# Editing a nanobody against ribosomal protein L7ae

The target is the 50S ribosomal protein L7ae from Bacillota.

Target sequence: MNKVTNLIQLAYRAGKVAKGDSLLVSIQKSQAKLVLVSSLCGQNRMKKIQDKCTYYNVPYIVVEPSVLDDVSYKKMSAIAIVDSGFAKAIIEKMKG

Starting nanobody, numbered sequentially along the chain: QVQLQESGGGLVQAGDSLRLSCAASGRTSSLNNMGWFRQAPGKEREFVAGIRLSDGSTHYADFVKGRFTISRDNVKNTVYLQMNSLKPEDTAVYYCAATKLRVANPSVELYHYWGQGTQVTVSS

Co-folded model of the target and the binder:
Amino acid sequence: MNKVTNLIQLAYRAGKVAKGDSLLVSIQKSQAKLVLVSSLCGQNRMKKIQDKCTYYNVPYIVVEPSVLDDVSYKKMSAIAIVDSGFAKAIIEKMKG
Amino acid sequence: QVQLQESGGGLVQAGDSLRLSCAASGRTSSLNNMGWFRQAPGKEREFVAGIRLSDGSTHYADFVKGRFTISRDNVKNTVYLQMNSLKPEDTAVYYCAATKLRVANPSVELYHYWGQGTQVTVSS
């Protein structure tokens, strides 16, 4: 298991991941500190998320599906990290 | 791992053009995006223009659309910023930046590598 997915799993268990319908709300309410979107995410959803991230100045990274597939039992095509500490750690791990 | 070297800055008059160059060396095959940022005195560093290295697609900050063009030379691993119709408010240190990440918005914190910066000064 790669270290990025492990950090995302920890954030998920700590209640610091917004997904599904709450993802866009977290961006609008300035709770989202980092958004991760699978490269296989549908075009319409990706555009909607990207537009919101641009408007609200939230970092947005496209990731390989494997980064998100093992985070929870349910498949997620996009998530927001709603904690600055986790977001910073995840960015640093992704930068390498 | 990657070194970036900017050139082409200088002092010009409003309305003039300048061409900035950024040469990338080192492990450049791992890079996904390159771009230009700028920082004026007392302000935060801000995105100017970016290019995806895989397909050459470009994107620009709203304030520079139509005046600046980012381009690349795949053979030389060099990215250029052609700046036309320069205004005094374009005065800043311009930085080349590169990242291994697939970025959708060009947030400063997502870039790995930075050049030293080149001064562009536009007088009225």
């Amino acid at each position: 298991m790669n270290k990025v997915t492990n950090l995302i799993q920890l954030a998920y268990r700590a209640g610091k991941v917004a997904k599904g319908d709450s993802l866009l709300v977290s961006i609008q309410k300035s709770q989202a500190k980092l958004v991760l979107v699978s490269s296989l995410c549908g075009q319409n959803r990706m555009k909607k998320i990207q537009d919101k991230c641009t408007y609200y100045n939230v970092p947005y990274i496209v990731v390989e599906p494997s980064v998100l597939d093992d985070v929870s039992y349910k498949k997620m095509s996009a998530i927001a990290i709603v904690d600055s500490g986790f977001a910073k750690a995840i960015i640093e791990k992704m930068k390498g | 791992q990657v070194q970036l070297q900017e050139s082409g800055g200088g002092l010009v008059q409003a309305g003039d053009s300048l061409r900035l160059s950024c040469a990338a060396s080192g492990r450049t095959s791992s890079l996904n995006n390159m771009g230009w940022f700028r920082q004026a005195p007392g302000k935060e560093r801000e995105f100017v223009a970016g290019i995806r290295l895989s397909d050459g697609s470009t994107h620009y900050a709203d304030f520079v659309k139509g005046r600046f063009t980012i381009s690349r030379d795949n053979v030389k691993n060099t990215v250029y910023l052609q700046m036309n119709s320069l205004k005094p408010e374009d005065t800043a240190v311009y930085y080349c930046a590169a990242t291994k990440l697939r970025v959708a918005n060009p947030s400063v914190e997502l870039y790995h590598y930075w050049g030293q910066g080149t001064q562009v000064t536009v007088s009225s």

All structures and changes in binding described here are computer predictions, not laboratory measurements.

## Candidate 1

What does S107D/Y111R/H112R do to the starting nanobody's CDR3 loop?

Prediction: Binding is far weaker, and no reliable complex emerges. In the starting design, Y111 and H112 hydrogen-bond with target K95, while S107 only grazes target N57 and P59. Placing arginines beside a lysine may cause repulsion, though the new aspartate could also contribute. The starting design remains the current lead.

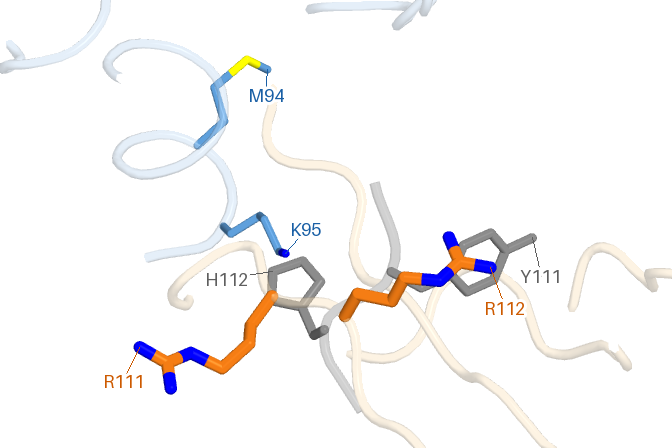
Y111R and H112R, laid onto the earlier design's pose near target M94 and K95, with old side chains gray, new ones orange and target residues blue. Here and below, any dashes link polar atoms that lie close in one sampled model; the text goes by what most predictions agree on, which may be fewer bonds.

## Candidate 2

How does the nanobody fare with S57D/P106Y/H112Q?

Prediction: Binding is improved, making this the current lead. Q112, a neutral hydrogen-bond donor, keeps the histidine's bond to the backbone of target K95 and still rests against that residue. Binder positions 57, in CDR2, and 106 make no lasting target contact before or after. Binder K100 now leans on target K95, while Y111 loses its bond there. No single edit can be credited.

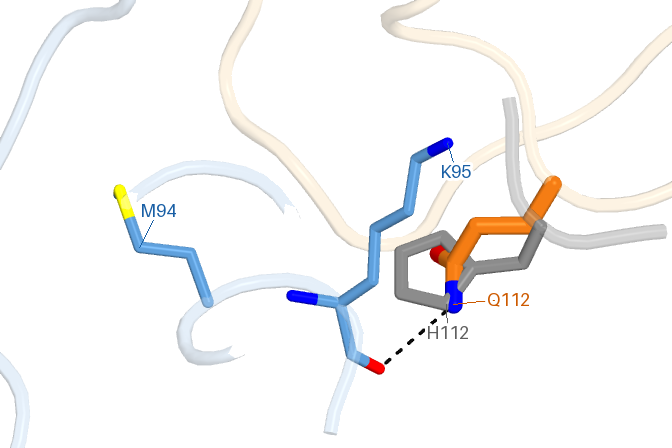
H112Q beside target M94 and K95.

## Candidate 3

What follows from K100S/R102I, near the start of CDR3?

Prediction: This candidate ranks lower than the current lead. I102 preserves the backbone pairing and side-chain contact with target V62, but cannot form the arginine's salt bridge to target E64. The short S100 hardly reaches target K95, which the lysine both lay against and hydrogen-bonded. Either loss could explain the drop.

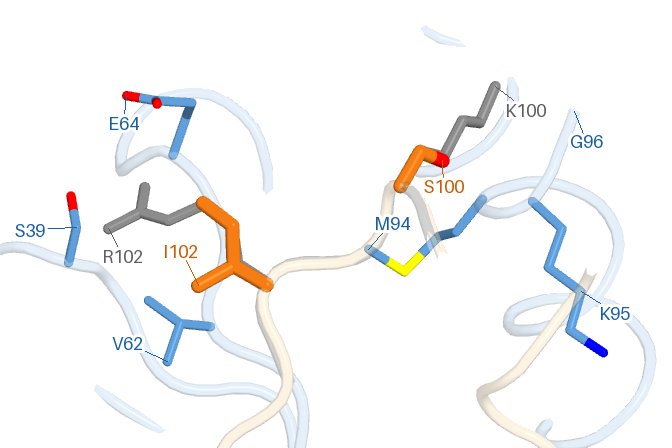
K100S and R102I with target V62, E64, M94 and K95.

## Candidate 4

Where does R102V/S107I/Q112D leave the design?

Prediction: Binding is greatly reduced, with no dependable placement on the target. Valine removes the charge that R102 offers target E64, and isoleucine adds bulk where S107 meets target P59. Aspartate might seem a good partner for target K95, but Q112 bonds to that residue's backbone, probably as a donor, a role a carboxylate cannot fill. These explanations remain inferences.

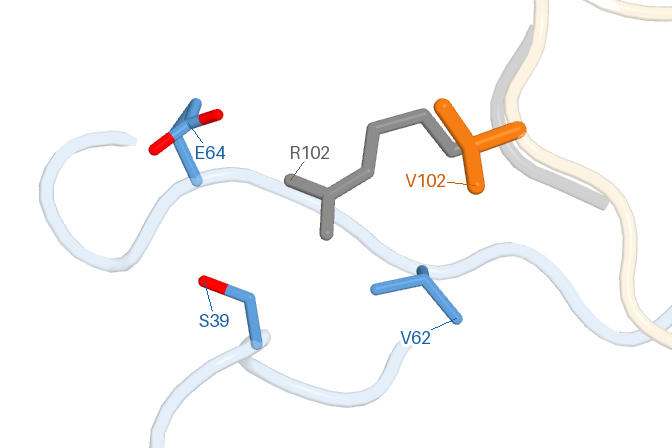
R102V near target S39, V62 and E64.

## Candidate 5

What is the effect of K100L/V103M/A104S?

Prediction: The edits weaken binding. L100 gives up the lysine's contacts with target K95. M103, although longer than valine, only skims target Y60 and I61. S104 retains the backbone pairing with target Y60 and sits against target Q50, but the alanine's backbone hydrogen bond to Q50 is gone. The added hydrophobic bulk appears to find little to cover.

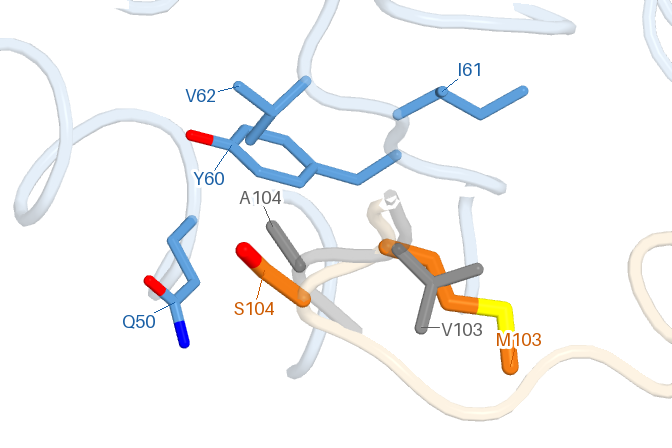
V103M and A104S alongside target Q50, Y60, I61 and V62.

## Candidate 6

How does K100R/Y111L compare with the current lead?

Prediction: It ranks higher and becomes the current lead. R100 is long and positive like the lysine and still lies against target K95, though the hydrogen bond to its backbone is absent in this model. L111, like the tyrosine, makes only glancing contact with K95. The contacts do not explain the gain.

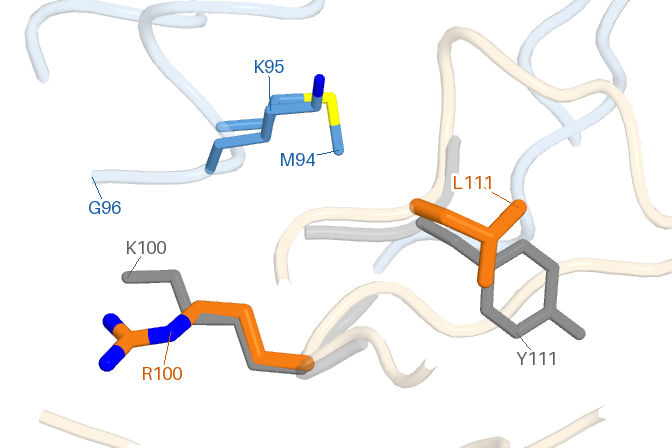
K100R and Y111L near target M94, K95 and G96.

## Candidate 7

What happens with R102M/S107W?

Prediction: Binding is weaker. W107 spreads across target N57, V58 and P59, where serine rested only on P59, but binder N105 loses its hydrogen bond to the backbone of target Y60. M102 stays paired with target V62 and forfeits the salt bridge to target E64. The broader aromatic contact apparently fails to make up for the lost polar ones.

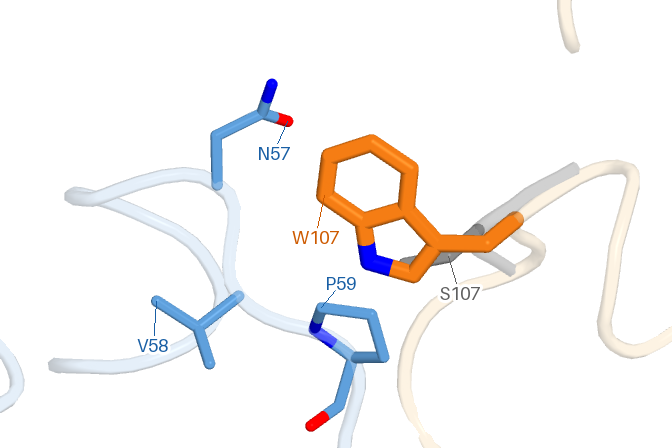
S107W beside target N57, V58 and P59.

## Candidate 8

What does S107P/V108I bring to the middle of CDR3?

Prediction: Binding is stronger, and both edits are carried into the current lead. P107 sits against target P59 as serine did, and position 108 stays off the target with either side chain. Binder N105 gains a hydrogen bond to the backbone of target C53. Proline restricts backbone motion and may hold the loop in a useful shape, but its effect is not separated from the isoleucine's.

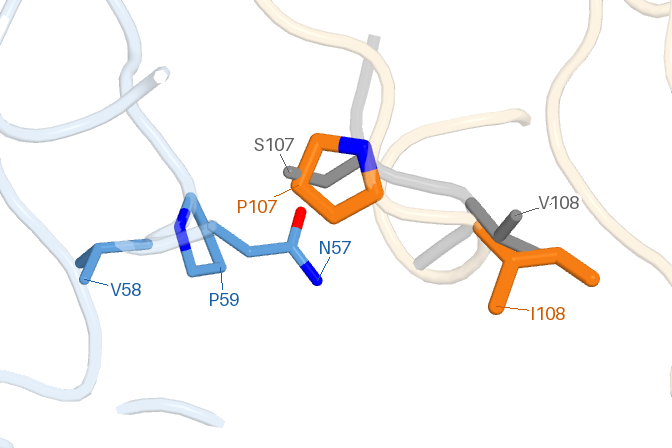
S107P and V108I near target N57, V58 and P59.

## Candidate 9

How does the interface respond to R100Y/E109Y/L110W?

Prediction: The candidate ranks far lower and has no trustworthy bound arrangement. In the current lead, R100 and the backbone of E109 hydrogen-bond with target K95, and L110 nestles among target P59, I61 and I91. Tryptophan may be too large for that hydrophobic patch, although the tyrosines could share responsibility.

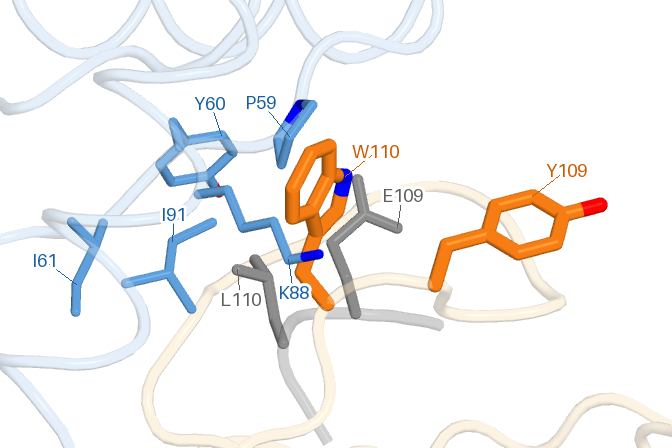
E109Y and L110W with target P59, I61, K88 and I91.

## Candidate 10

What comes of R102K/P107A?

Prediction: Binding is reduced. K102 keeps both the pairing with target V62 and the salt bridge to target E64, and A107 still touches target P59. Neighboring residues shift, however: binder L101 leaves target I61 for K95, and binder N105 loses its bond to target C53. A looser loop without proline is one possible cause, and lysine may also be an imperfect substitute for arginine.

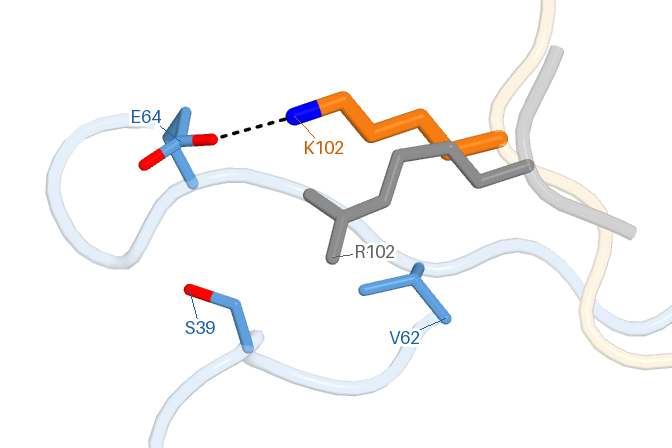
R102K near target S39, V62 and E64.

## Candidate 11

What changes with P107Y/E109Y?

Prediction: Binding is essentially unchanged, so the current lead stays. Y107 keeps contact with target P59 and adds a hydrogen bond to target N57. Y109 lies on target P59 and I91 while retaining its backbone bond to target K95. Meanwhile, binder N105 loses target C53 and binder L110 loses target I61. The gains and losses may roughly cancel.

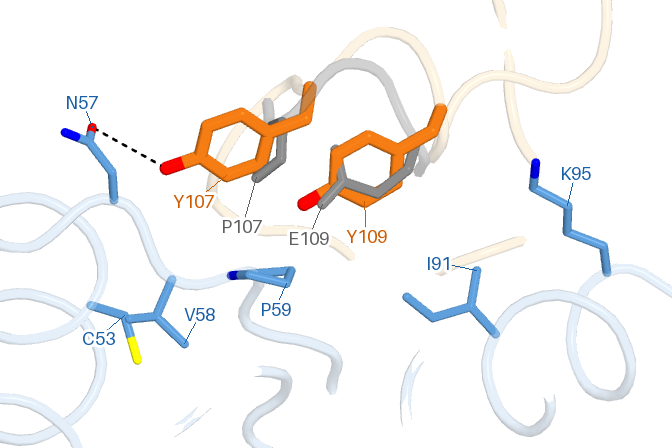
P107Y and E109Y with target N57, P59, I91 and K95.

## Candidate 12

How does N105Q/P107T play out?

Prediction: The pair weakens binding sharply. N105 hydrogen-bonds to the backbone of target C53, V58 and Y60, whereas Q105 keeps only the bond to V58. Glutamine carries the same amide on a longer arm, which suggests that reach matters here. T107 also makes only faint contact with target N57 and P59, losing the proline's closer fit.

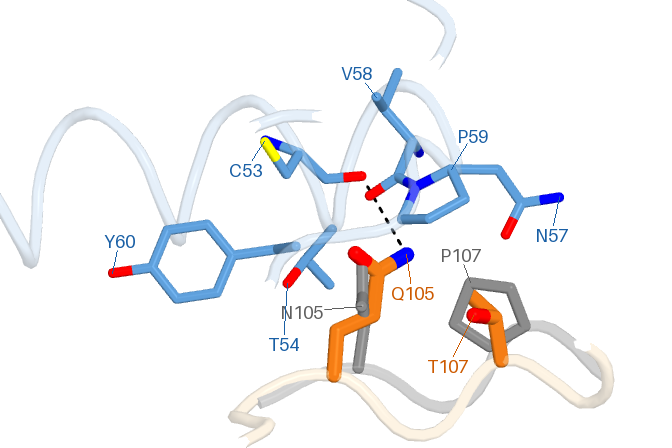
N105Q and P107T among target C53, N57, V58, P59 and Y60.

## Candidate 13

What is the result of N105L/L111E?

Prediction: Binding is much weaker. Leucine is close to asparagine in size, but its side chain cannot hydrogen-bond, so L105 trades the bonds to target C53, V58 and Y60 for contact with target T54. Binder L110 also slips off target P59. E111 preserves the backbone bond to target K95, which makes position 105 the likelier source of the decline.

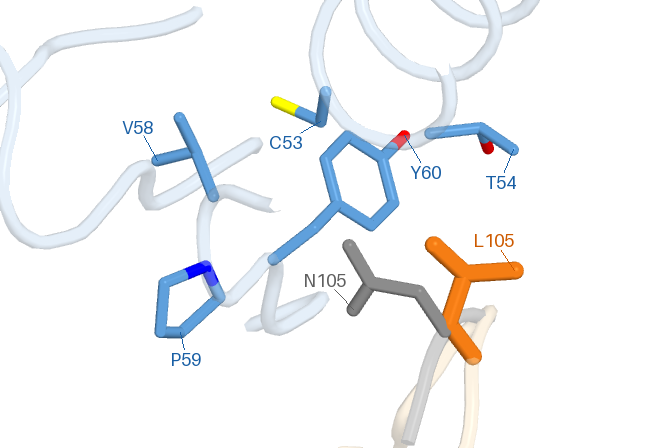
L105 replacing N105 near target C53, T54, V58 and Y60.

## Candidate 14

Where does L110P/L111N rank?

Prediction: It falls far below the current lead, and its position on the target is uncertain. Proline lacks the reach that lets L110 cover target P59, I61 and I91. It may also distort the neighboring backbone, through which binder E109 and L111 bond to target K95. The asparagine's contribution cannot be separated out.

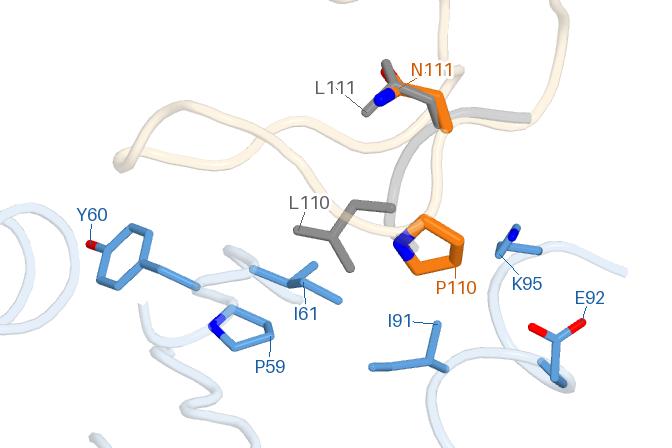
L110P and L111N, laid onto the earlier design's pose near target P59, I61, I91 and K95.

## Candidate 15

What does M34V/R100K/L111F do?

Prediction: Binding is markedly reduced. K100 keeps the hydrogen bond to the backbone of target K95 and rests against it, but F111 loses the leucine's backbone bond there, and binder N105 loses target C53. Position 34, in CDR1, has no lasting target contact either way, though it normally points into the nanobody's core and could matter indirectly. Lysine at 100 and an aromatic at 111 both occur in earlier leads, so the size of the drop is hard to explain from contacts.

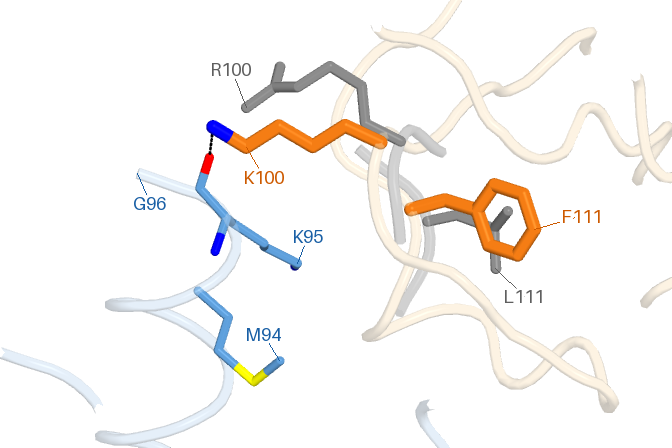
R100K and L111F beside target M94, K95 and G96.

## Candidate 16

How does the design respond to R102M/V103K?

Prediction: It ranks much lower, without a credible docked structure. Methionine cannot supply the salt bridge from R102 to target E64, and lysine puts a charge where V103 brushes target Y60 and I61. Candidate 7 still docks with M102, so K103 may add to the damage, although the designs also differ elsewhere.

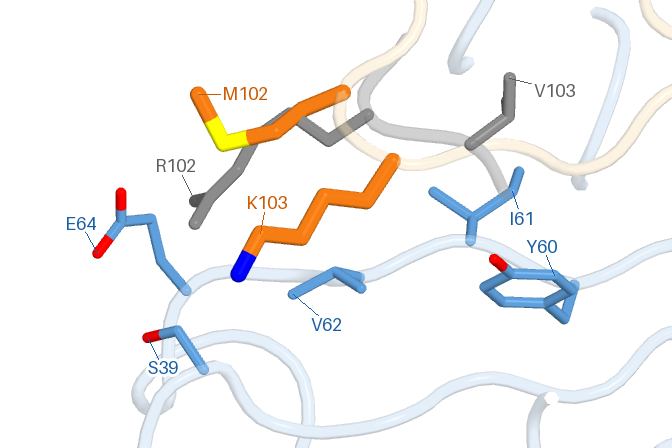
R102M and V103K with target Y60, I61, V62 and E64.

## Candidate 17

What is the outcome of N105D/L110F?

Prediction: Binding is far weaker, and the complex cannot be modelled with confidence. Aspartate has asparagine's shape but lacks its donor group, so it probably cannot replace the bonds from N105 to the backbone of target C53, V58 and Y60. Phenylalanine may crowd the space that L110 occupies against target P59, I61 and I91. Either could be enough.

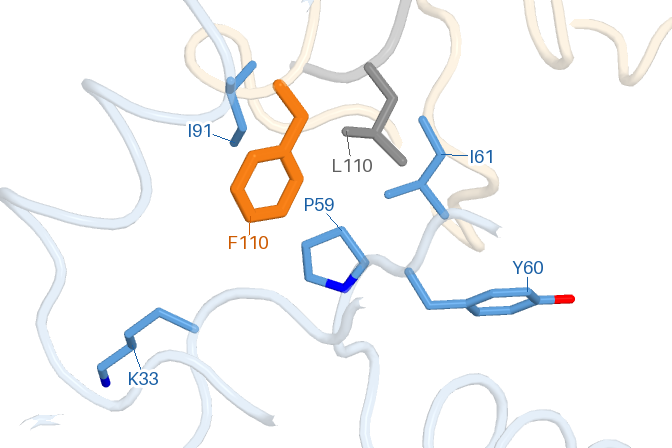
L110F near target P59, I61 and I91.

## The resulting design

The best design is candidate 8, which carries S57D/K100R/P106Y/S107P/V108I/Y111L/H112Q. Its predicted binding is far stronger than that of the starting nanobody, and its interface is modelled with confidence.

Final sequence: QVQLQESGGGLVQAGDSLRLSCAASGRTSSLNNMGWFRQAPGKEREFVAGIRLSDGDTHYADFVKGRFTISRDNVKNTVYLQMNSLKPEDTAVYYCAATRLRVANYPIELLQYWGQGTQVTVSS

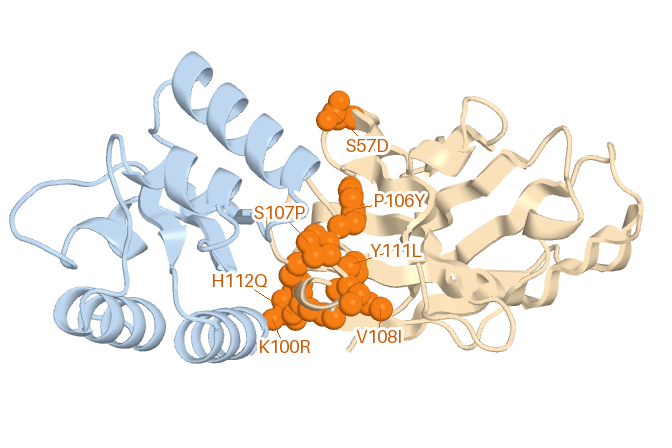
The whole final complex, with the target pale blue, the binder pale orange and side chains that differ from the start as orange spheres.

## What this target wants

The predictions favor a CDR3 that follows the target's strand from Y60 to V62 and also reaches the helix bearing I91, M94 and K95. Because the edits come in groups, the preference at each position is an inference.

Binder N105 and L110 look the least replaceable, since every candidate that changes either ranks far lower. Asparagine offers a short amide to the backbone of target C53, V58 and Y60, and leucine fits the hydrophobic patch of target P59, I61 and I91. Arginine is favored at binder 102, pairing with target V62 and forming a salt bridge to target E64. Binder L101 covers target I61 and M94, and the small A104 fits against target Q50 and Y60.

Around target K95, the predictions favor long hydrogen-bond donors such as binder R100 and Q112, together with backbone bonds from binder 109 and 111. Proline suits binder 107, against target P59, although tyrosines at 107 and 109 together are tolerated.

The predictions argue against removing the positive charge at binder 102, changing the length or amide at 105, putting an aromatic or proline at 110, and placing arginine or aspartate at 112. Extra contact alone is no guarantee of stronger predicted binding, especially when it comes with the loss of N105's hydrogen bonds.